Reading a nanobody interface on a DUF3019 domain-containing protein, one candidate at a time

The target is a DUF3019 domain-containing protein from Bowmanella pacifica, and the binder is a nanobody, with each chain numbered sequentially from its first residue.

Target sequence: MAQDVGWRIKPNVCVVEKMGDACQLELSIEIWGELPPHACLFFSDQQLQCWQVPAKHMQLSLSYSETTVLSMRHEDQDILTETLEVKAQSALRQRVRKPWSLF

Starting nanobody, our first template: EVQLQASGGGLVQAGGSLRLSCAASGSTSNIFQMAWYRQSPGKERELVAKSRYGIPSYADSVKGRFTISNDAAKNTVDLQMNSLKPEDTAVYYCNAQLRHVNPRGIATLDVWGQGTQVTVSS

Backbone model:
Amino acid sequence: MAQDVGWRIKPNVCVVEKMGDACQLELSIEIWGELPPHACLFFSDQQLQCWQVPAKHMQLSLSYSETTVLSMRHEDQDILTETLEVKAQSALRQRVRKPWSLF
Amino acid sequence: EVQLQASGGGLVQAGGSLRLSCAASGSTSNIFQMAWYRQSPGKERELVAKSRYGIPSYADSVKGRFTISNDAAKNTVDLQMNSLKPEDTAVYYCNAQLRHVNPRGIATLDVWGQGTQVTVSS
Repeated sequence: MAQDVGWRIKPNVCVVEKMGDACQLELSIEIWGELPPHACLFFSDQQLQCWQVPAKHMQLSLSYSETTVLSMRHEDQDILTETLEVKAQSALRQRVRKPWSLF
Repeated sequence: EVQLQASGGGLVQAGGSLRLSCAASGSTSNIFQMAWYRQSPGKERELVAKSRYGIPSYADSVKGRFTISNDAAKNTVDLQMNSLKPEDTAVYYCNAQLRHVNPRGIATLDVWGQGTQVTVSS
């Protein structure tokens, strides 16, 4: 069992129709271990909130269009990080075509 | 940075009244909604009343008995609870929703106060 501080963020990938489309996510954040006091949650470079003791479970709603990072920081150091990835449906399925429509 | 301070809980007889108060402090300019939730033992936390951009709404189980009101100058929200019933017994939580808009996108975060116990005896 890990004894260090950590977190789990679900989901951390969003699939959109096309790159550039906005991704709408409701994130569950579960934190374990001991965070230092005055830790702050960041969406990319934007400070969202700081706590003396954050809750172990949080919900965060995001609308974003490019892969970005969620982080928990203390005294300007990242303690926890998570990449929030955006993938396009069209890029994932670009090789699937109806054979007769090509000919 | 946003902190919520709730007060006003206690023990009351059925049919009685209580007033809960919640004050938001810190960097409150991003708050667009304040709300009261409650949680009874063994149940999930449920919305009781909210004030979104100053417009109140209520759970069906409390309509006509509870009134949410806010003081925009102080970023406070009160919950007046009348005609209390034993089923209103719960821990009541103040909640604020913060919205951050920037070039990377929009983030909405819930901030919670500590709970205050309301117990309604029959």

Every structure and every outcome below is a structure prediction model's opinion of the interface; nothing here was measured in a laboratory.

The first candidate carries T108F + L109V + V111R, all in CDR3, the binder's longest loop. The set is predicted to be highly damaging, and the template stays. In the template, T108 pairs backbone to backbone with the target's S61, L109 packs on Q49, W51 and L60, and V111 packs on Q49. The model finds no dependable placement for the variant. One likely contributor is R111, which puts a long, charged side chain where a small apolar one sat, but the three mutations cannot be separated.

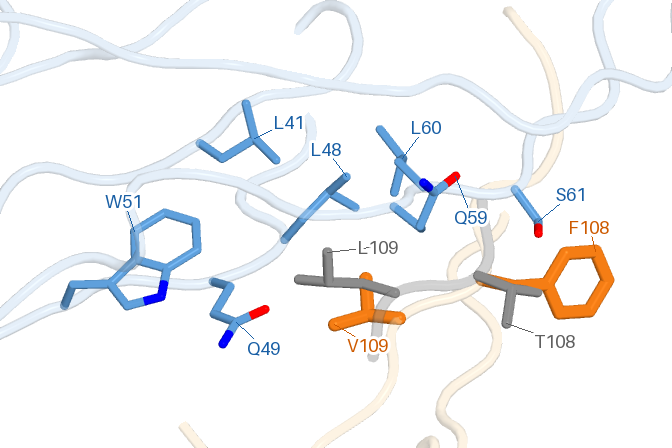
T108F and L109V near the target's L41, L48, Q49, W51, Q59, L60 and S61, with old side chains gray, new ones orange and target residues blue. In every panel, a dashed line is a polar contact in that particular model; a bond that most other predictions lack is treated as absent in the text.

The next candidate, P103S + R104D + I106E, also stays in CDR3. Predicted binding is greatly reduced, so the template is kept. R104 packs on the target's F43 and S44 and forms a salt bridge with its E66; I106 pairs with S63 through backbone atoms; P103 has no steady contact. All of this becomes uncertain in the variant. D104 reverses the charge facing E66, so repulsion probably plays a part.

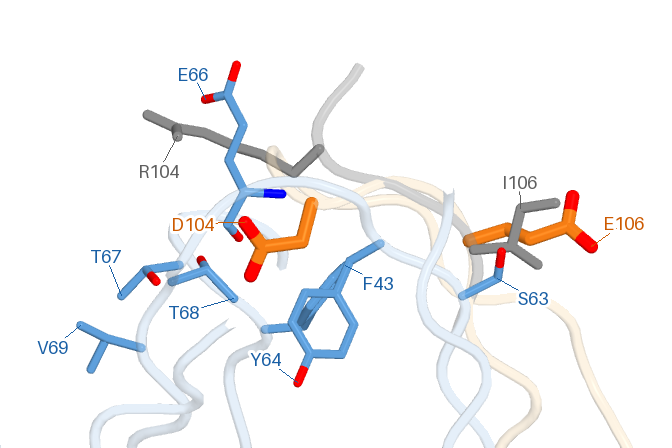
R104D and I106E, laid onto the earlier design's pose, near the target's F43, S63, Y64, E66, T67, T68 and V69.

Now take N102G + R104K + L109E. Computed binding goes down sharply, and the template is unchanged. K104 keeps the positive charge of R104, while G102 removes a side chain that only grazes the target's F43 and Q46. The more suspicious mutation is L109E: it probably costs binding by placing a negative charge where leucine had packed against W51 and L60. Since the modelled interface is lost as a whole, this remains an inference, and K104 is not cleanly tested.

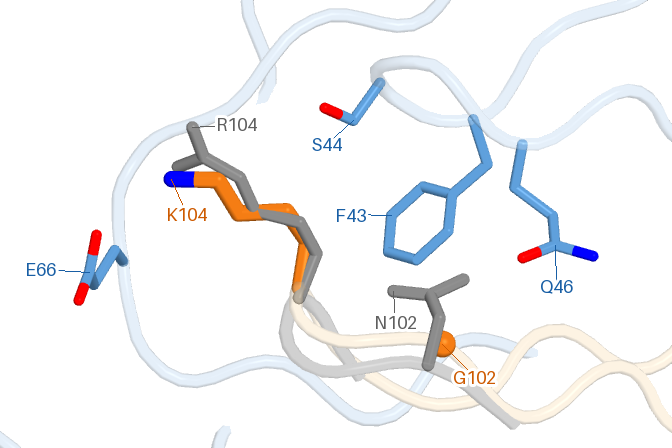
N102G and R104K near the target's F43, S44, Q46 and E66.

D110L + V111T changes two neighbors at the end of CDR3. The pair is predicted to be strongly damaging and is not carried forward. D110 makes only slight contact with the target's Q59, whereas V111 packs on Q49. Threonine is close to valine in size but more polar, which may weaken that packing. The model offers no reliable pose to check this against, and D110L may matter just as much.

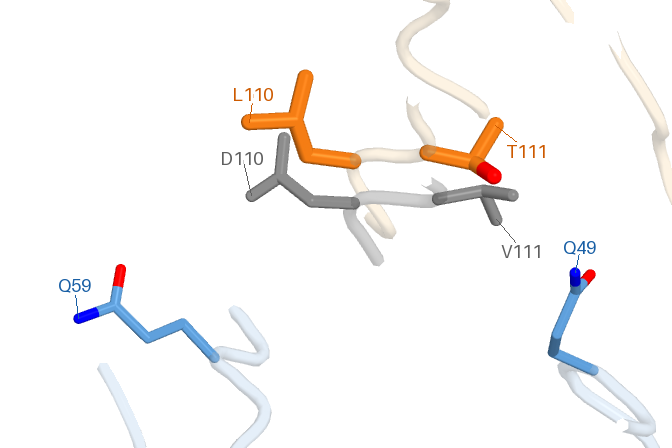
D110L and V111T near the target's Q49 and Q59.

With R104Q + A107F, predicted affinity is much lower, and the template stands. Glutamine is polar but uncharged, so it cannot replace the salt bridge from R104 to the target's E66. A107 is a small residue packed on F43 and L48, and phenylalanine is far larger. Either change could plausibly unsettle the interface, and the model no longer commits to one.

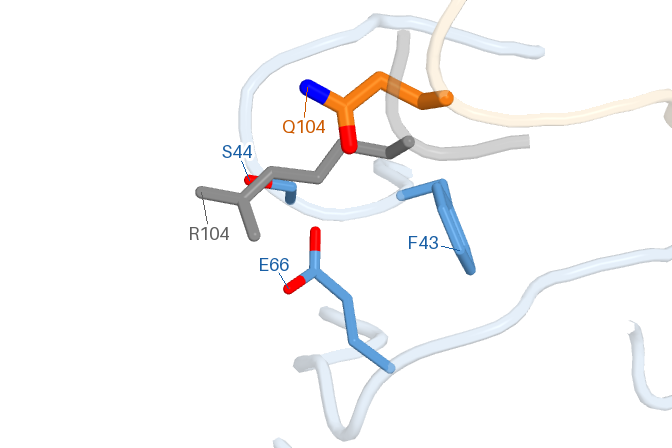
R104Q near the target's F43, S44 and E66.

N102K + R104Y + L109F comes next, and predicted binding is again much reduced; none of the three is kept. Y104 can still offer a surface to the target's F43, but it has no positive charge for E66, a probable cost. F109 stays hydrophobic but is bulkier than the leucine that packed on Q49, W51 and L60. K102 adds a charge near F43 and Q46. The prediction does not say which matters most.

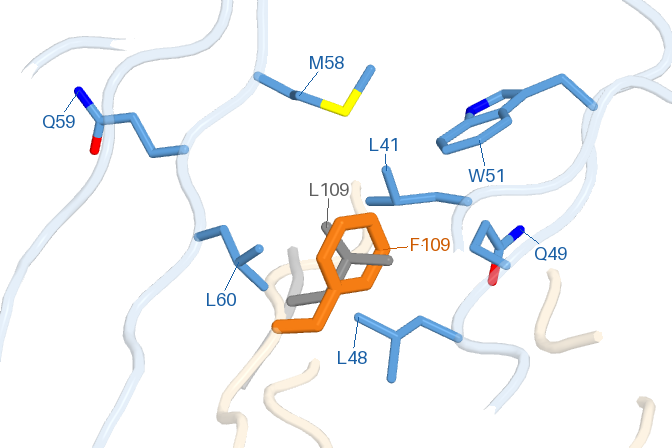
L109F near the target's L41, L48, Q49, W51, M58, Q59 and L60.

The candidate L98N + H100L + R104S is predicted to be severely damaging, so the template survives. H100 packs on the target's Q46 and L48, and its side chain hydrogen-bonds to the backbone of L48; leucine cannot make that bond. S104 is short and uncharged, so the salt bridge to E66 goes too, which is a likely part of the loss. L98, lightly touching L48 and Q49, becomes polar. No trustworthy pose remains.

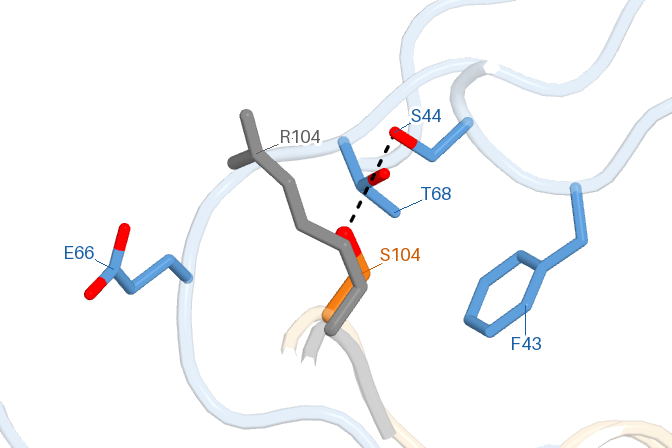
R104S near the target's F43, S44, E66 and T68.

R104I + L109S swaps the character of two positions: a charged residue becomes greasy and a greasy one becomes polar. Computed binding falls a long way, and the template is retained. I104 has no charge for the target's E66, and S109 is too small and polar to replace leucine's packing on W51 and L60. Both probably hurt, though the candidate cannot apportion the blame.

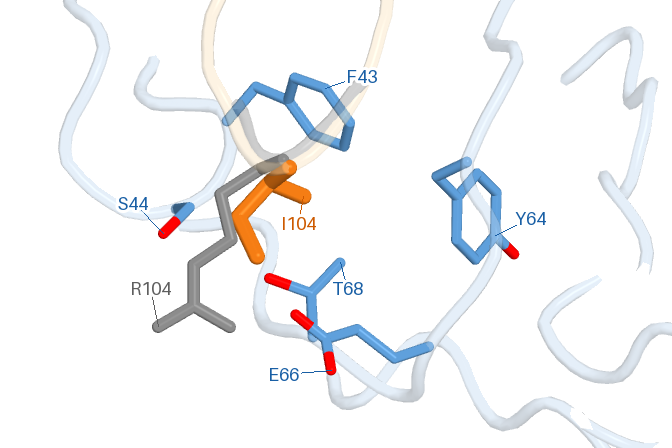
R104I near the target's F43, S44, Y64, E66 and T68.

H100F + I106T + T108V is predicted to be advantageous, and all three mutations enter the template. F100 still packs on the target's Q46 and L48, although the side-chain hydrogen bond to L48 is gone. T106 and V108 keep their backbone pairings with S63 and S61. Elsewhere, D110 gains a backbone pairing with Q59, while L109 loses its packing on W51. A larger, less polar aromatic ring at position 100 may help, but the gain belongs to the set.

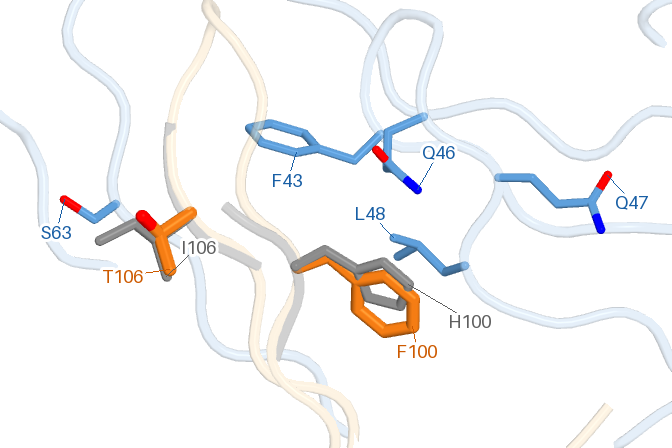
H100F and I106T near the target's F43, Q46, Q47, L48 and S63.

On this new template, V101I + G105A is tried. Predicted binding is reduced, though not drastically, and neither mutation is kept. I101 touches the target's Q46 as lightly as V101 did. A105 now packs on F43 and Y64, where glycine made only faint contact, but R104 gives up its packing on S44. Perhaps the extra methyl group crowds its neighbor; more contact at one residue need not mean a better interface.

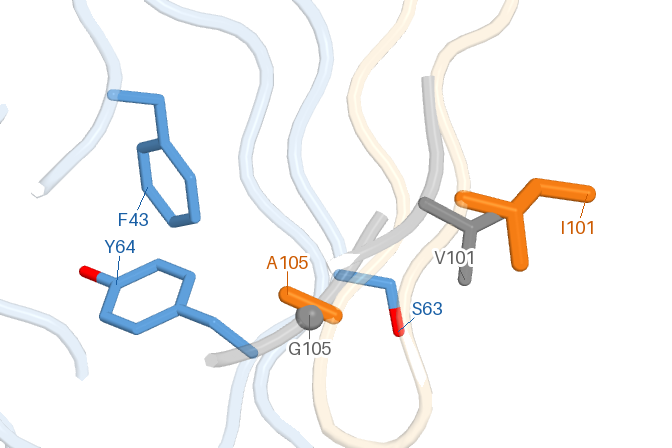
V101I and G105A near the target's F43, S63 and Y64.

V101P + T106V + V108L gives a large predicted loss, and the template is unchanged. Yet the contacts look healthy. P101 gains a hydrogen bond from its backbone to the target's Q46, V106 keeps its backbone pairing with S63, and L108 keeps its pairing with S61 and packs on it as well. These contacts do not explain the result, so the honest lesson is that a contact list can miss what the model dislikes.

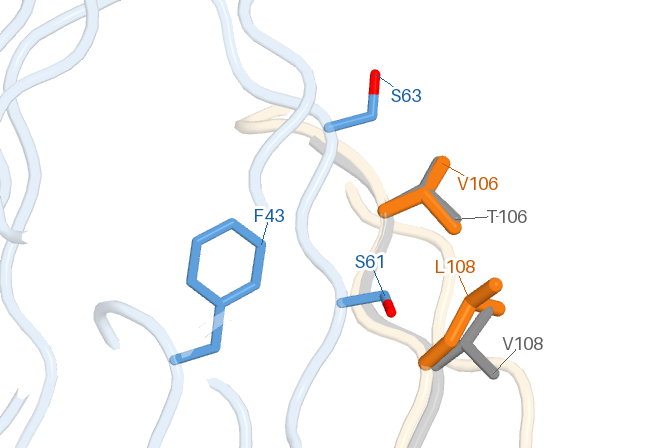
T106V and V108L near the target's F43, S61 and S63.

N30R + L109I pairs a CDR1 mutation with one in CDR3. Predicted affinity is higher, and both mutations join the template. N30 had no steady contact; R30 just reaches the target's Q46. L109 packed on Q49 and L60, while I109 packs on W51 and L60. V111 picks up packing on Q49, and D110 loses its backbone pairing with Q59. Isoleucine matches leucine in size and greasiness, so regained contact with W51 may be part of the benefit, but R30 could contribute too.

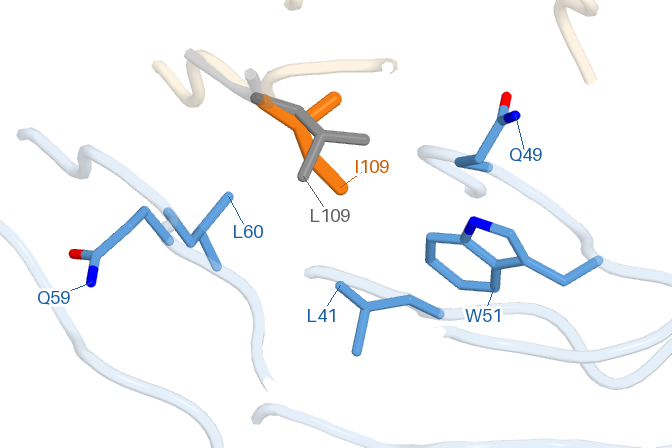
L109I near the target's L41, Q49, W51, Q59 and L60.

From the updated template, L98Y + G105E is predicted to be very damaging and is dropped. G105 sits lightly against the target's F43, S63 and Y64, and L98 brushes L48 and Q49. Glutamate brings both bulk and negative charge to a spot that held no side chain at all, a plausible source of trouble. Y98 is also larger than leucine, and the model gives no firm pose to tell them apart.

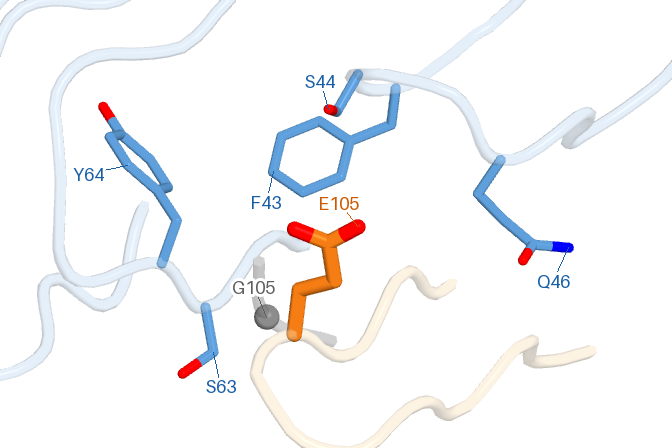
G105E near the target's F43, S44, Q46, S63 and Y64.

N102W + A107P leaves predicted binding far weaker, so the template holds. A107 packs on the target's F43 and L48, between two residues that pair through their backbones. Proline is rigid and has no backbone N-H to donate, so it may disturb this stretch. W102 is much bulkier than the asparagine that skimmed F43 and Q46, and may share the blame.

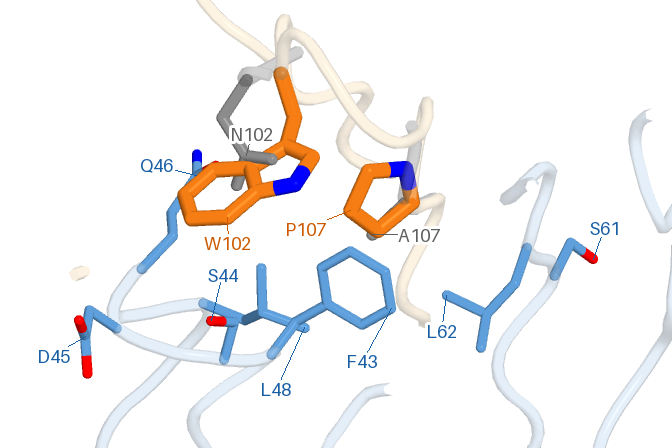
N102W and A107P near the target's F43, S44, D45, Q46, L48, S61 and L62.

N102Y + T106H + V108L is likewise predicted to be badly damaging, and nothing is carried forward. T106 and V108 meet the target's S63 and S61 through backbone atoms, which any of these residues could in principle supply. The side chains must therefore matter in some other way, perhaps through their greater size, since all three are larger than what they replace. The modelled interface is too uncertain to say more.

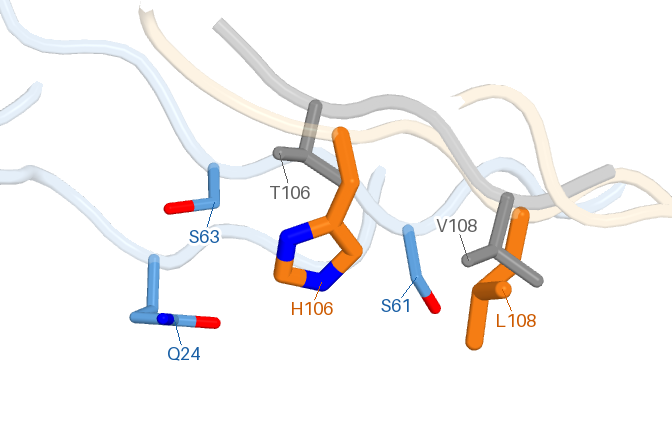
T106H and V108L near the target's Q24, S61 and S63.

R30L + G105P removes the CDR1 arginine and stiffens CDR3. Computed binding drops steeply, and the template remains. R30 had only light contact with the target's Q46, so its loss alone seems a modest change. Proline in place of glycine, the most flexible residue, is the likelier culprit beside F43, S63 and Y64, but the two were not tested apart.

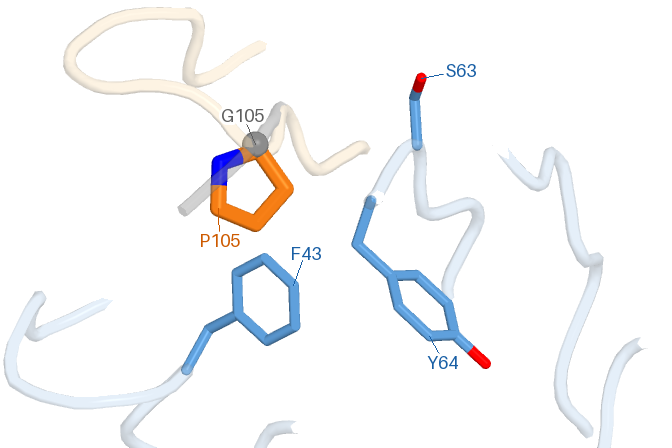
G105P near the target's F43, S63 and Y64.

F100Y + V108I + I109L is predicted to be somewhat damaging: binding is reduced, without collapse, and the template is kept. Y100 keeps its packing on the target's Q46 and L48 and adds a side-chain hydrogen bond to the backbone of L48. I108 keeps its pairing with S61, and L109 packs on Q49, W51 and L60. N102 and D110 gain contacts as well, while V111 loses its packing on Q49. On balance there are more contacts, so they do not account for the lower ranking.

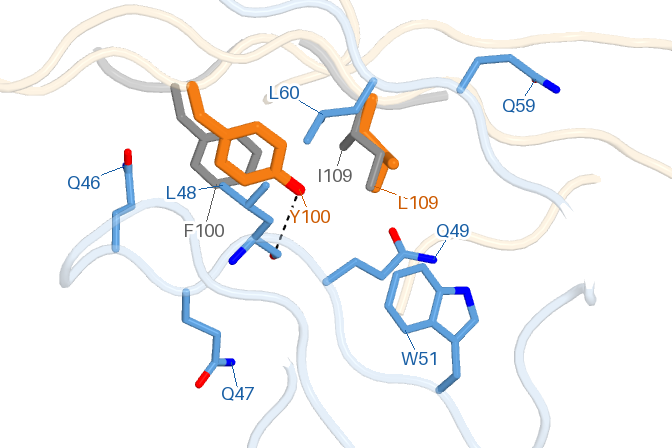
F100Y and I109L near the target's Q46, Q47, L48, Q49, W51, Q59 and L60.

The overall best is therefore the template that gained N30R + L109I on top of H100F + I106T + T108V. It is predicted to be far better than the starting nanobody, with moderate confidence in its interface.

Final nanobody: EVQLQASGGGLVQAGGSLRLSCAASGSTSRIFQMAWYRQSPGKERELVAKSRYGIPSYADSVKGRFTISNDAAKNTVDLQMNSLKPEDTAVYYCNAQLRFVNPRGTAVIDVWGQGTQVTVSS

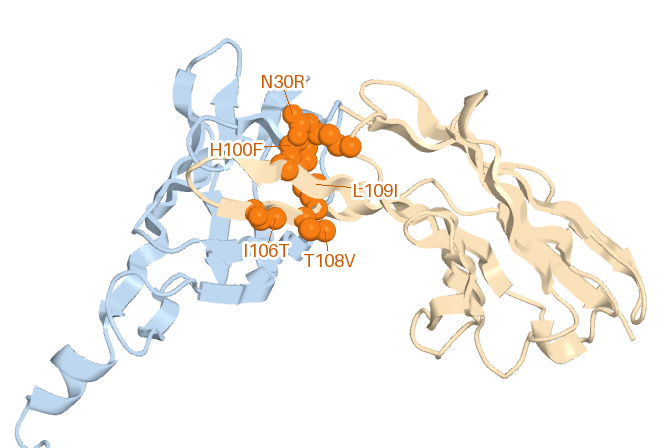
The whole final complex, with the target pale blue, the binder pale orange and the side chains that differ from the start shown as orange spheres.

What does this target seem to want? The predictions favor a CDR3 that pairs with the target's S61 and S63 through the backbone at positions 108 and 106. Valine at 108 and threonine at 106 belong to the best design; the larger residues tried at 108 all came in losing sets. Position 100 favors an aromatic side chain against Q46 and L48, with phenylalanine in the best design. Position 109 favors a greasy, medium-sized side chain facing W51 and L60, with isoleucine the best seen; glutamate and serine there look unwise.

Arginine at 104 deserves protection: it packs on F43 and S44, and every replacement appeared in a losing set, even lysine. Keep 107 small, 105 glycine and 111 valine, and avoid proline at 101, 105 and 107. Arginine at 30 is a reasonable, unproven extra. At the framework end, E1 packs on C50 and V2 hydrogen-bonds to Q49 through its backbone, but neither was varied. Most mutations came in company, so treat these as leanings of the model, not rules.